Editing a nanobody against a DUF2591 domain-containing protein

The target is a DUF2591 domain-containing protein from Betaproteobacteria: MKVSELKDELLDYWVAKANGVIEVHVVDAHCLVDHMPWKPSINWSQGGPIIEREGINLGHSLEAGSENCVAYMRSGRNRQKGLTPLVAAMRCYVDFKFGEEVSD

The starting nanobody, numbered sequentially rather than by an antibody scheme: EVQLVESGGGLVQAGGSLRLSCAASGSISGMVVIGWYRQAPGKQRVVVASILSNGIILYSNSVKGRFTISRDNAKNTVYLQMNSLKPEDTAVYYCWLFLRNDAEYWGQGTQVTVSS

Computed backbone of the complex, before any changes:
Amino acid sequence: MKVSELKDELLDYWVAKANGVIEVHVVDAHCLVDHMPWKPSINWSQGGPIIEREGINLGHSLEAGSENCVAYMRSGRNRQKGLTPLVAAMRCYVDFKFGEEVSD
Amino acid sequence: EVQLVESGGGLVQAGGSLRLSCAASGSISGMVVIGWYRQAPGKQRVVVASILSNGIILYSNSVKGRFTISRDNAKNTVYLQMNSLKPEDTAVYYCWLFLRNDAEYWGQGTQVTVSS
Repeated sequence: MKVSELKDELLDYWVAKANGVIEVHVVDAHCLVDHMPWKPSINWSQGGPIIEREGINLGHSLEAGSENCVAYMRSGRNRQKGLTPLVAAMRCYVDFKFGEEVSD
Repeated sequence: EVQLVESGGGLVQAGGSLRLSCAASGSISGMVVIGWYRQAPGKQRVVVASILSNGIILYSNSVKGRFTISRDNAKNTVYLQMNSLKPEDTAVYYCWLFLRNDAEYWGQGTQVTVSS
């Protein structure tokens, strides 16, 4: 699956894997880490620390299309888009750790 | 709306056992996770054990092999069997519930005190 297409609990799952979490569960459209709901793609309290720690840059694109939020690493690489800054940033982080495609 | 009521706490000697109960009033059919947290004096609340909606049971490393979580769907109740208790297990134990619609509920807690 392309990282640019990850969303919701599947994006959250791969963010947990990028963090090196071993015990990750997906049930009823929810990702769980440490027994708790894990939603870094929509929850700033969970996604924000990743952005800060990894030095992820956030921006907006004027290009045509609906996904106008952009994220990339300090190197300028792993550029990803999203409907929100968190989605773009979390895709960027997953891309940084695993490349542009992921599979179980 | 769901209300969670814990019971079964108390004072016990090290090496002893206690069984906690958490009775839910209202429907938990949308449950994603139900389980137990504990908070020791001056510490943050930490997870102890959980049951996921798909039946998977999870334990924190500090209680594996000593604690067993179970549920009785007919009674709408979750249990925590605590064996081989240690003074480090002294805490207020909270039942908590997370539903599919992102609603979260906590009980008021039950005190467990393990004397050496």

None of these binders has been made or tested, and all structures and binding effects are computed predictions.

Q: In the starting binder, Ser53 hydrogen-bonds to target Asp28 and Asn54 rests against target Val27. What do S53Y and N54Y do?

A: They bring a large predicted loss, so the starting design stays. No reliable pose emerges; two bulky rings may crowd this CDR2 turn.

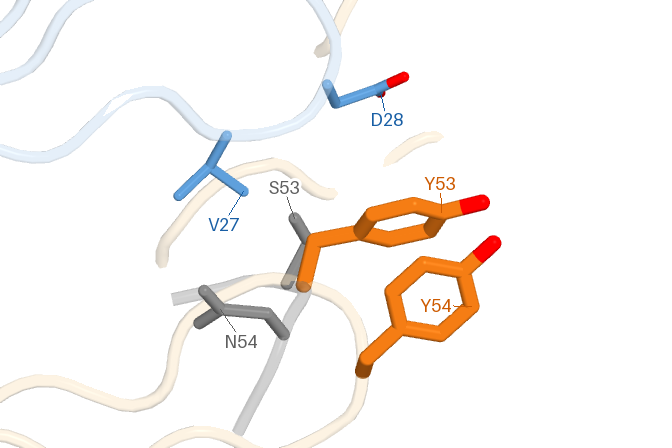
S53Y and N54Y near target Val27 and Asp28, with old side chains gray, new ones orange and target residues blue. Only one of the repeated predictions is pictured each time, with dashes for its possible hydrogen bonds; a bond that most other predictions lack is treated as absent in the text.

Q: Binder Leu58 touches target Glu23, His25 and His35, and binder Phe98 touches target His30 and Pro37. How do L58F and F98H fare?

A: A loss is predicted, and neither is kept. The binder's placement is uncertain, so contacts cannot explain why.

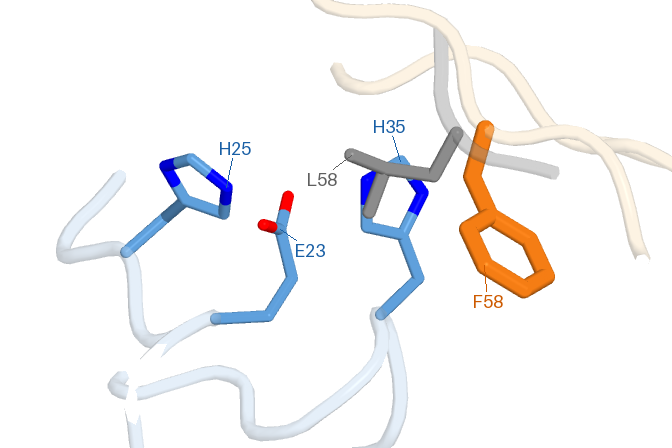
L58F beside target Glu23, His25 and His35.

Q: What about N54L and F98M, where binder Asn54 meets target Val27 and binder Phe98 meets target His30 and Pro37?

A: This candidate is dropped with a large predicted loss. Without a dependable pose, the cause stays open.

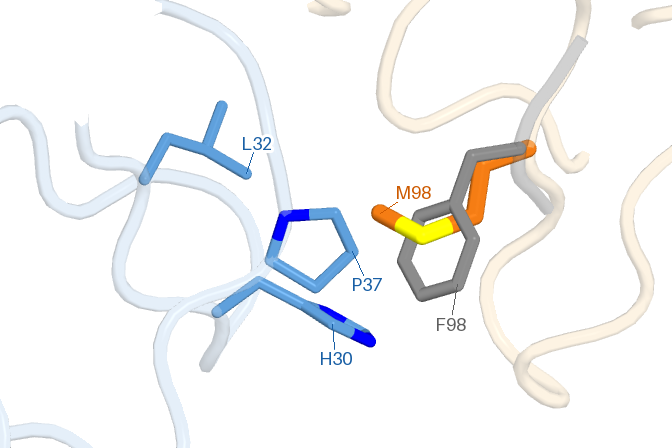
F98M near target His30, Leu32 and Pro37.

Q: F98Y alters the ring facing target His30 and Pro37, while D102L replaces a hydrogen bond to target His30 and a salt bridge to target Lys39. What follows?

A: A predicted loss rules out the pair. The pose is unresolved, but leucine can make neither polar bond, a plausible cost.

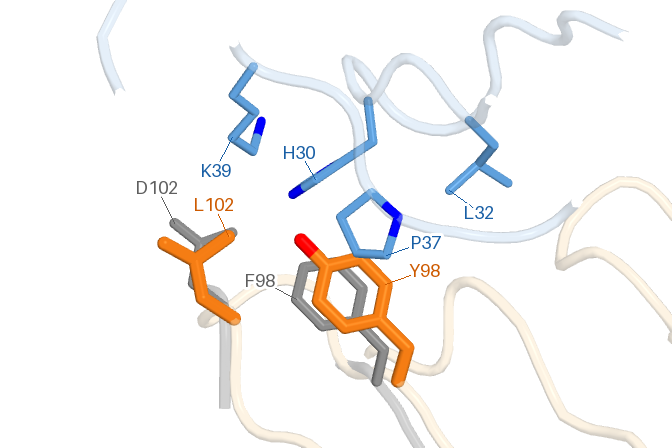
F98Y and D102L with target His30, Pro37 and Lys39.

Q: Binder Val33 grazes target Leu32 and His35, and binder Ser50 hydrogen-bonds to that histidine. Do V33S and S50T help?

A: No, they give a predicted loss and are discarded. No trustworthy pose shows which edit matters.

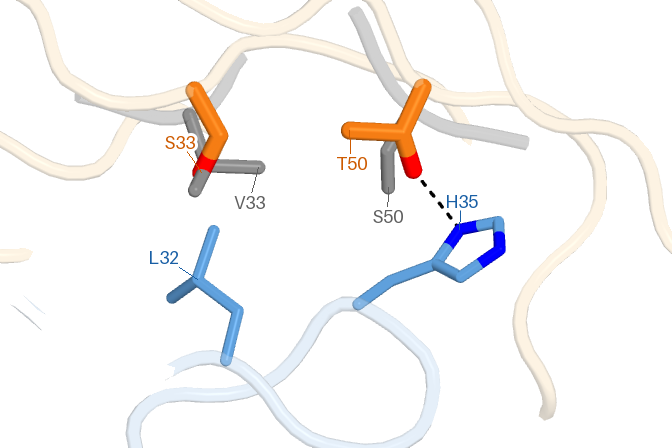
S50T and V33S by target Leu32 and His35.

Q: Binder Val32 lies against target His30, and binder Ser53 bonds to target Asp28. What comes of V32L and S53A?

A: Predicted binding is about unchanged, and neither is adopted. Binder Leu32 reaches target Val27, His30 and Leu32, while binder Ala53 loses the hydrogen bond. These effects may cancel, though other contacts shift too.

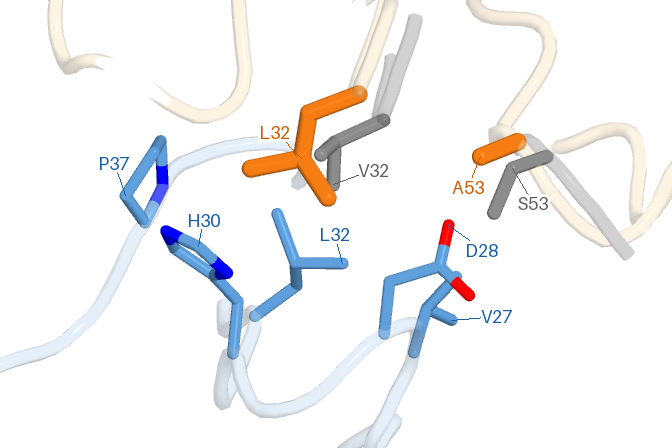
V32L and S53A among target Val27, Asp28, His30 and Leu32.

Q: Binder Tyr59 only brushes target His35, while binder Phe98 meets target His30 and Pro37. How do Y59L and F98L compare?

A: The prediction is roughly level, so the starting design stands. Binder Leu59 still brushes target His35, and binder Leu98 keeps target Pro37, suggesting that the ring's contact with target His30 is dispensable.

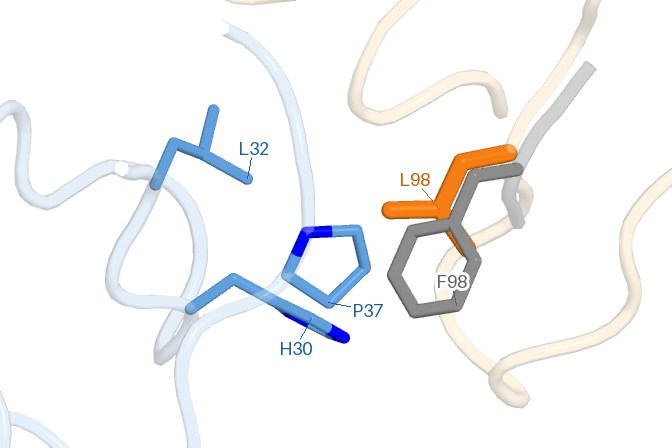
F98L near target His30, Leu32 and Pro37.

Q: Binder Val32 and Phe98 both touch target His30, with the ring also on target Pro37. What do V32S and F98T yield?

A: The predicted loss is large, and both are dropped. No clear pose forms; small polar side chains probably cover this patch poorly.

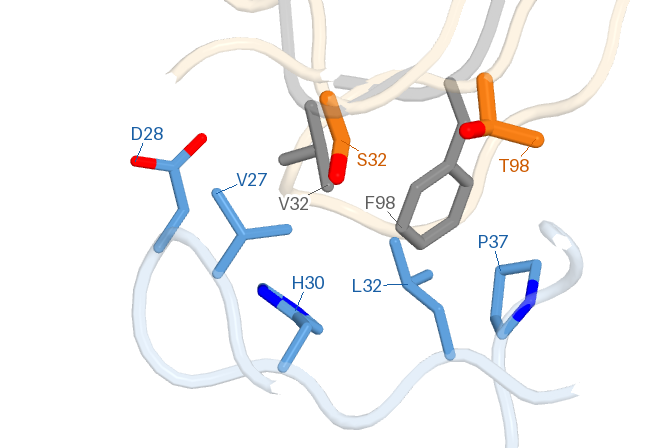
V32S and F98T around target His30 and Pro37.

Q: What if those same neighbours of target His30 and Pro37 receive V32L and F98Y?

A: A predicted gain makes this the best design so far. Binder Leu32 spans target Val27 and His30, binder Tyr98 sits on target Pro37, and binder Arg100 adds packing against target Asp28. Leucine's longer reach may help, but neither edit is tried alone.

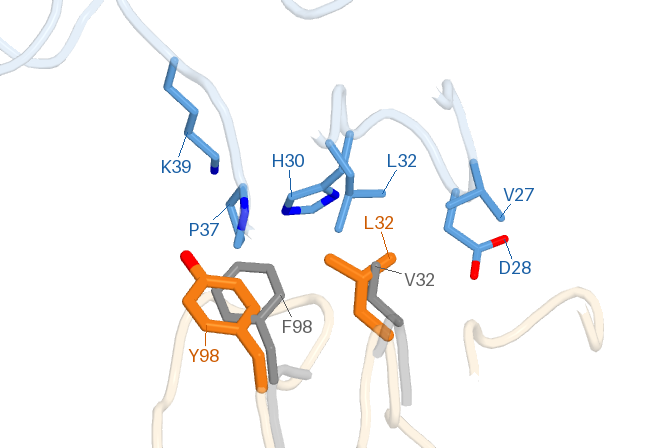
V32L and F98Y with target Val27, His30 and Pro37.

Q: Binder Ser50 bonds to target His35, and binder Asp102 to target His30 and Lys39. What does adding S50D and D102Y do?

A: It causes a large predicted loss and is not kept. The pose is uncertain; burying a new charge or giving up the salt bridge could be responsible.

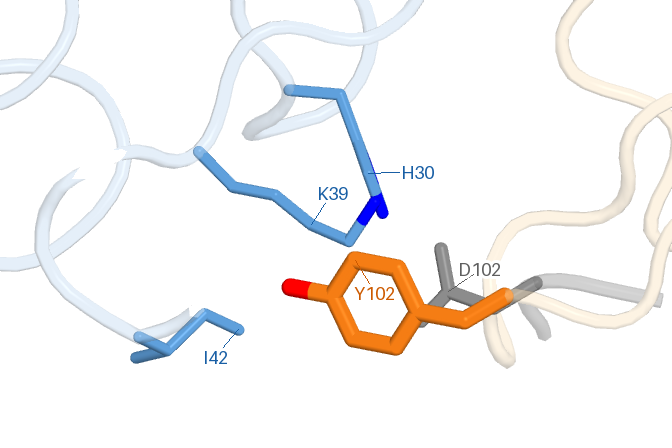
D102Y near target His30, Lys39 and Ile42.

Q: Binder Leu52 leans on target His25, and binder Arg100 forms a salt bridge with target Asp28. How do L52Y and R100K fare?

A: They deliver a predicted gain, joining V32L and F98Y in the best design so far. Binder Tyr52 covers target His25, Leu32 and His35 and hydrogen-bonds to the backbone of that last residue. Binder Lys100 preserves the salt bridge, and binder Leu32 now meets target Leu32. A broad ring with a hydroxyl seems suited to this partly polar surface, though the lysine may contribute.

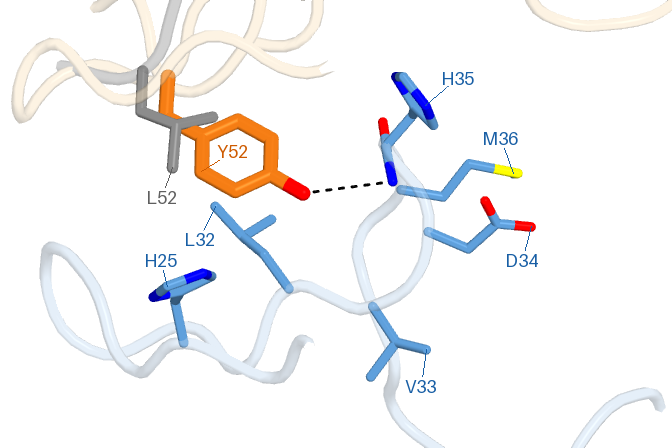
L52Y beside target His25, Leu32 and His35.

Q: Binder Leu32 contacts target Val27, His30 and Leu32, and binder Tyr52 contacts target His25, Leu32 and His35. What follows from L32R and Y52D?

A: A large predicted loss excludes them. The pose changes, with binder Arg32 bridging to target Asp95 and Glu100 and binder Asp52 against target Arg79. The original patch probably accommodates these charges poorly.

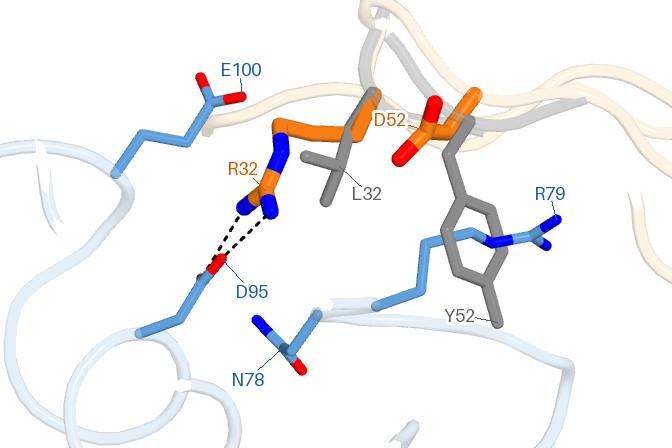
L32R and Y52D near target Arg79, Asp95 and Glu100, with the old binder laid onto the new pose.

Q: Binder Val33 now presses on target Leu32, and binder Lys100 pairs with target Asp28. What about V33L and K100Y?

A: Both are set aside after a large predicted loss. There is no firm pose, but tyrosine cannot supply the positive charge, which may matter.

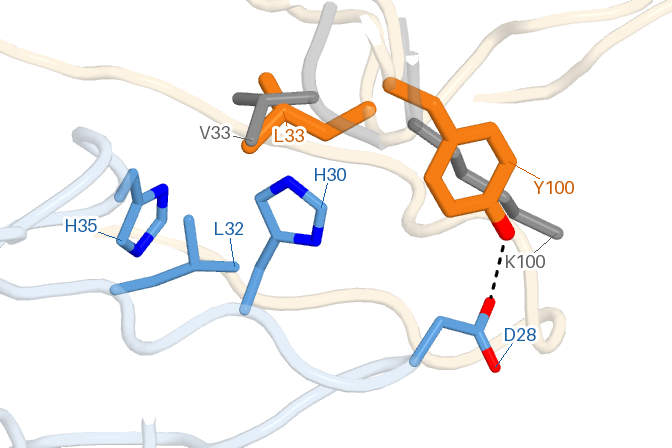
K100Y and V33L with target Asp28 and Leu32.

Q: Binder Ile56 touches target His25, and binder Asp102 engages target His30 and Lys39. What do I56K and D102K do?

A: The candidate is rejected with a large predicted loss. Its placement is unresolved, although repulsion between binder Lys102 and target Lys39 is a reasonable guess.

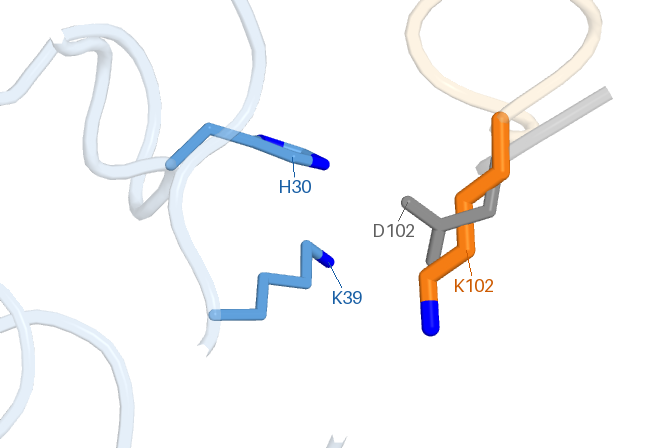
D102K beside target His30 and Lys39.

Q: Binder Tyr52 bonds to the backbone of target His35, and binder Lys100 bridges to target Asp28. How do Y52R and K100R compare?

A: They show a large predicted loss and are dropped. Binder Arg52 packs broadly but lacks the backbone bond, while binder Arg100 trades the salt bridge for a backbone hydrogen bond to target His30. Arginine formed that bridge earlier, so Y52R is the likelier cause.

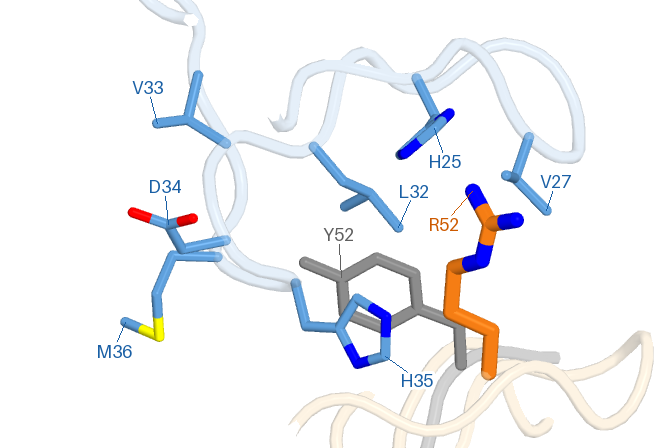
Y52R among target His25, Val27, Leu32 and His35.

Q: Binder Leu32 spans target Val27, His30 and Leu32, and binder Lys100 pairs with target Asp28. What comes of L32V and K100S?

A: A large loss is predicted, and neither carries forward. Binder Val32 reaches only target His30, to which binder Ser100 makes a backbone hydrogen bond. Reduced packing and the missing salt bridge may both count.

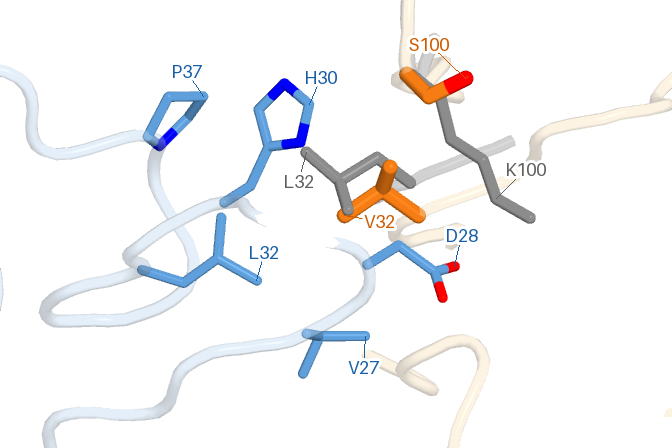
L32V and K100S near target Val27, Asp28, His30 and Leu32.

Q: Binder Tyr52 covers target His25, Leu32 and His35, and binder Tyr98 rests on target Pro37. What do Y52I and Y98L yield?

A: The result is a large predicted loss, so both tyrosines stay. The replacements still touch those residues, but binder Ile52 cannot bond to the backbone of target His35, suggesting that packing alone falls short there.

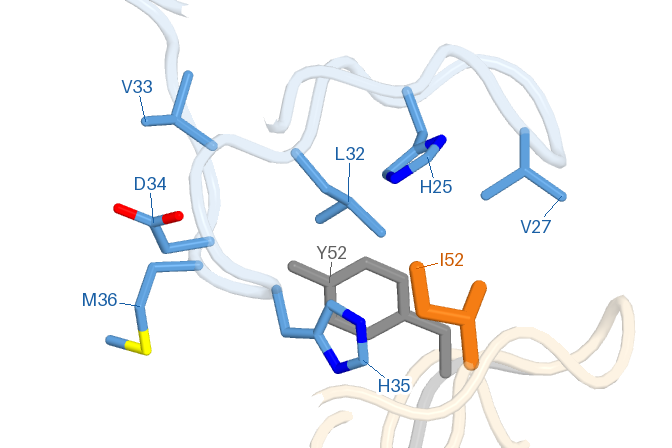
Y52I by target His25, Val27, Leu32 and His35.

Q: Binder Leu32 sits on target Val27, His30 and Leu32, and binder Ser50 bonds to target His35. Do L32F and S50G help?

A: No, the predicted loss is large and both are discarded. With no settled pose, crowding by the ring and removal of the hydroxyl are only possibilities.

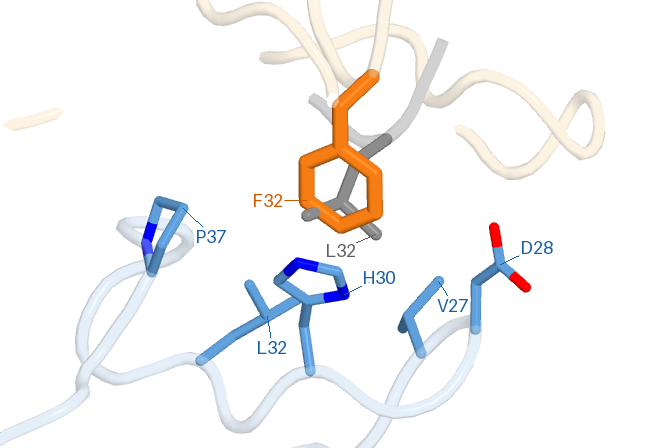
L32F near target Val27, His30 and Leu32.

Q: Binder Leu32 and Val33 both meet target Leu32, the former also touching target Val27 and His30. What about L32N and V33L?

A: They are dropped with a large predicted loss and no reliable pose. Asparagine may be too polar here, or the added leucine too bulky.

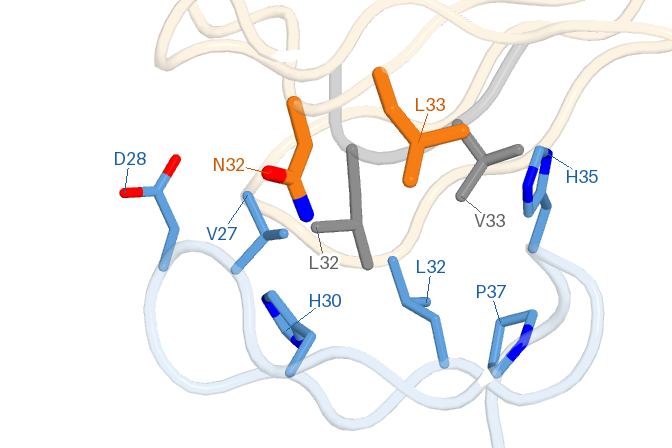
L32N and V33L with target Val27, His30, Leu32 and His35.

The best design overall carries V32L, L52Y, F98Y and R100K, with a large predicted gain over the start and a moderately confident modelled interface: EVQLVESGGGLVQAGGSLRLSCAASGSISGMLVIGWYRQAPGKQRVVVASIYSNGIILYSNSVKGRFTISRDNAKNTVYLQMNSLKPEDTAVYYCWLYLKNDAEYWGQGTQVTVSS

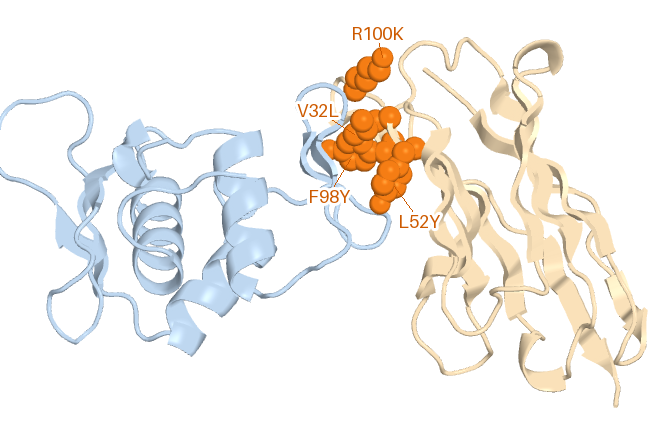
The final complex, with the target pale blue, the binder pale orange and the changed side chains as orange spheres.

The predictions favor leucine at binder position 32, across target Val27, His30 and Leu32, and tyrosine at binder position 52, combining packing with a bond to the backbone of target His35. Tyrosine also suits binder position 98, over target Pro37. Around these, they favor complementary charges, with binder Lys100 facing target Asp28 and binder Asp102 facing target Lys39, and small hydrogen-bonding serines at binder positions 50 and 53 for target His35 and Asp28.

Because the edits come in pairs, these individual preferences are inferences. On the binder, the predictions argue against polar or charged residues at 32, charges at 52, extra bulk at 33, 53 and 54, and giving up either salt bridge.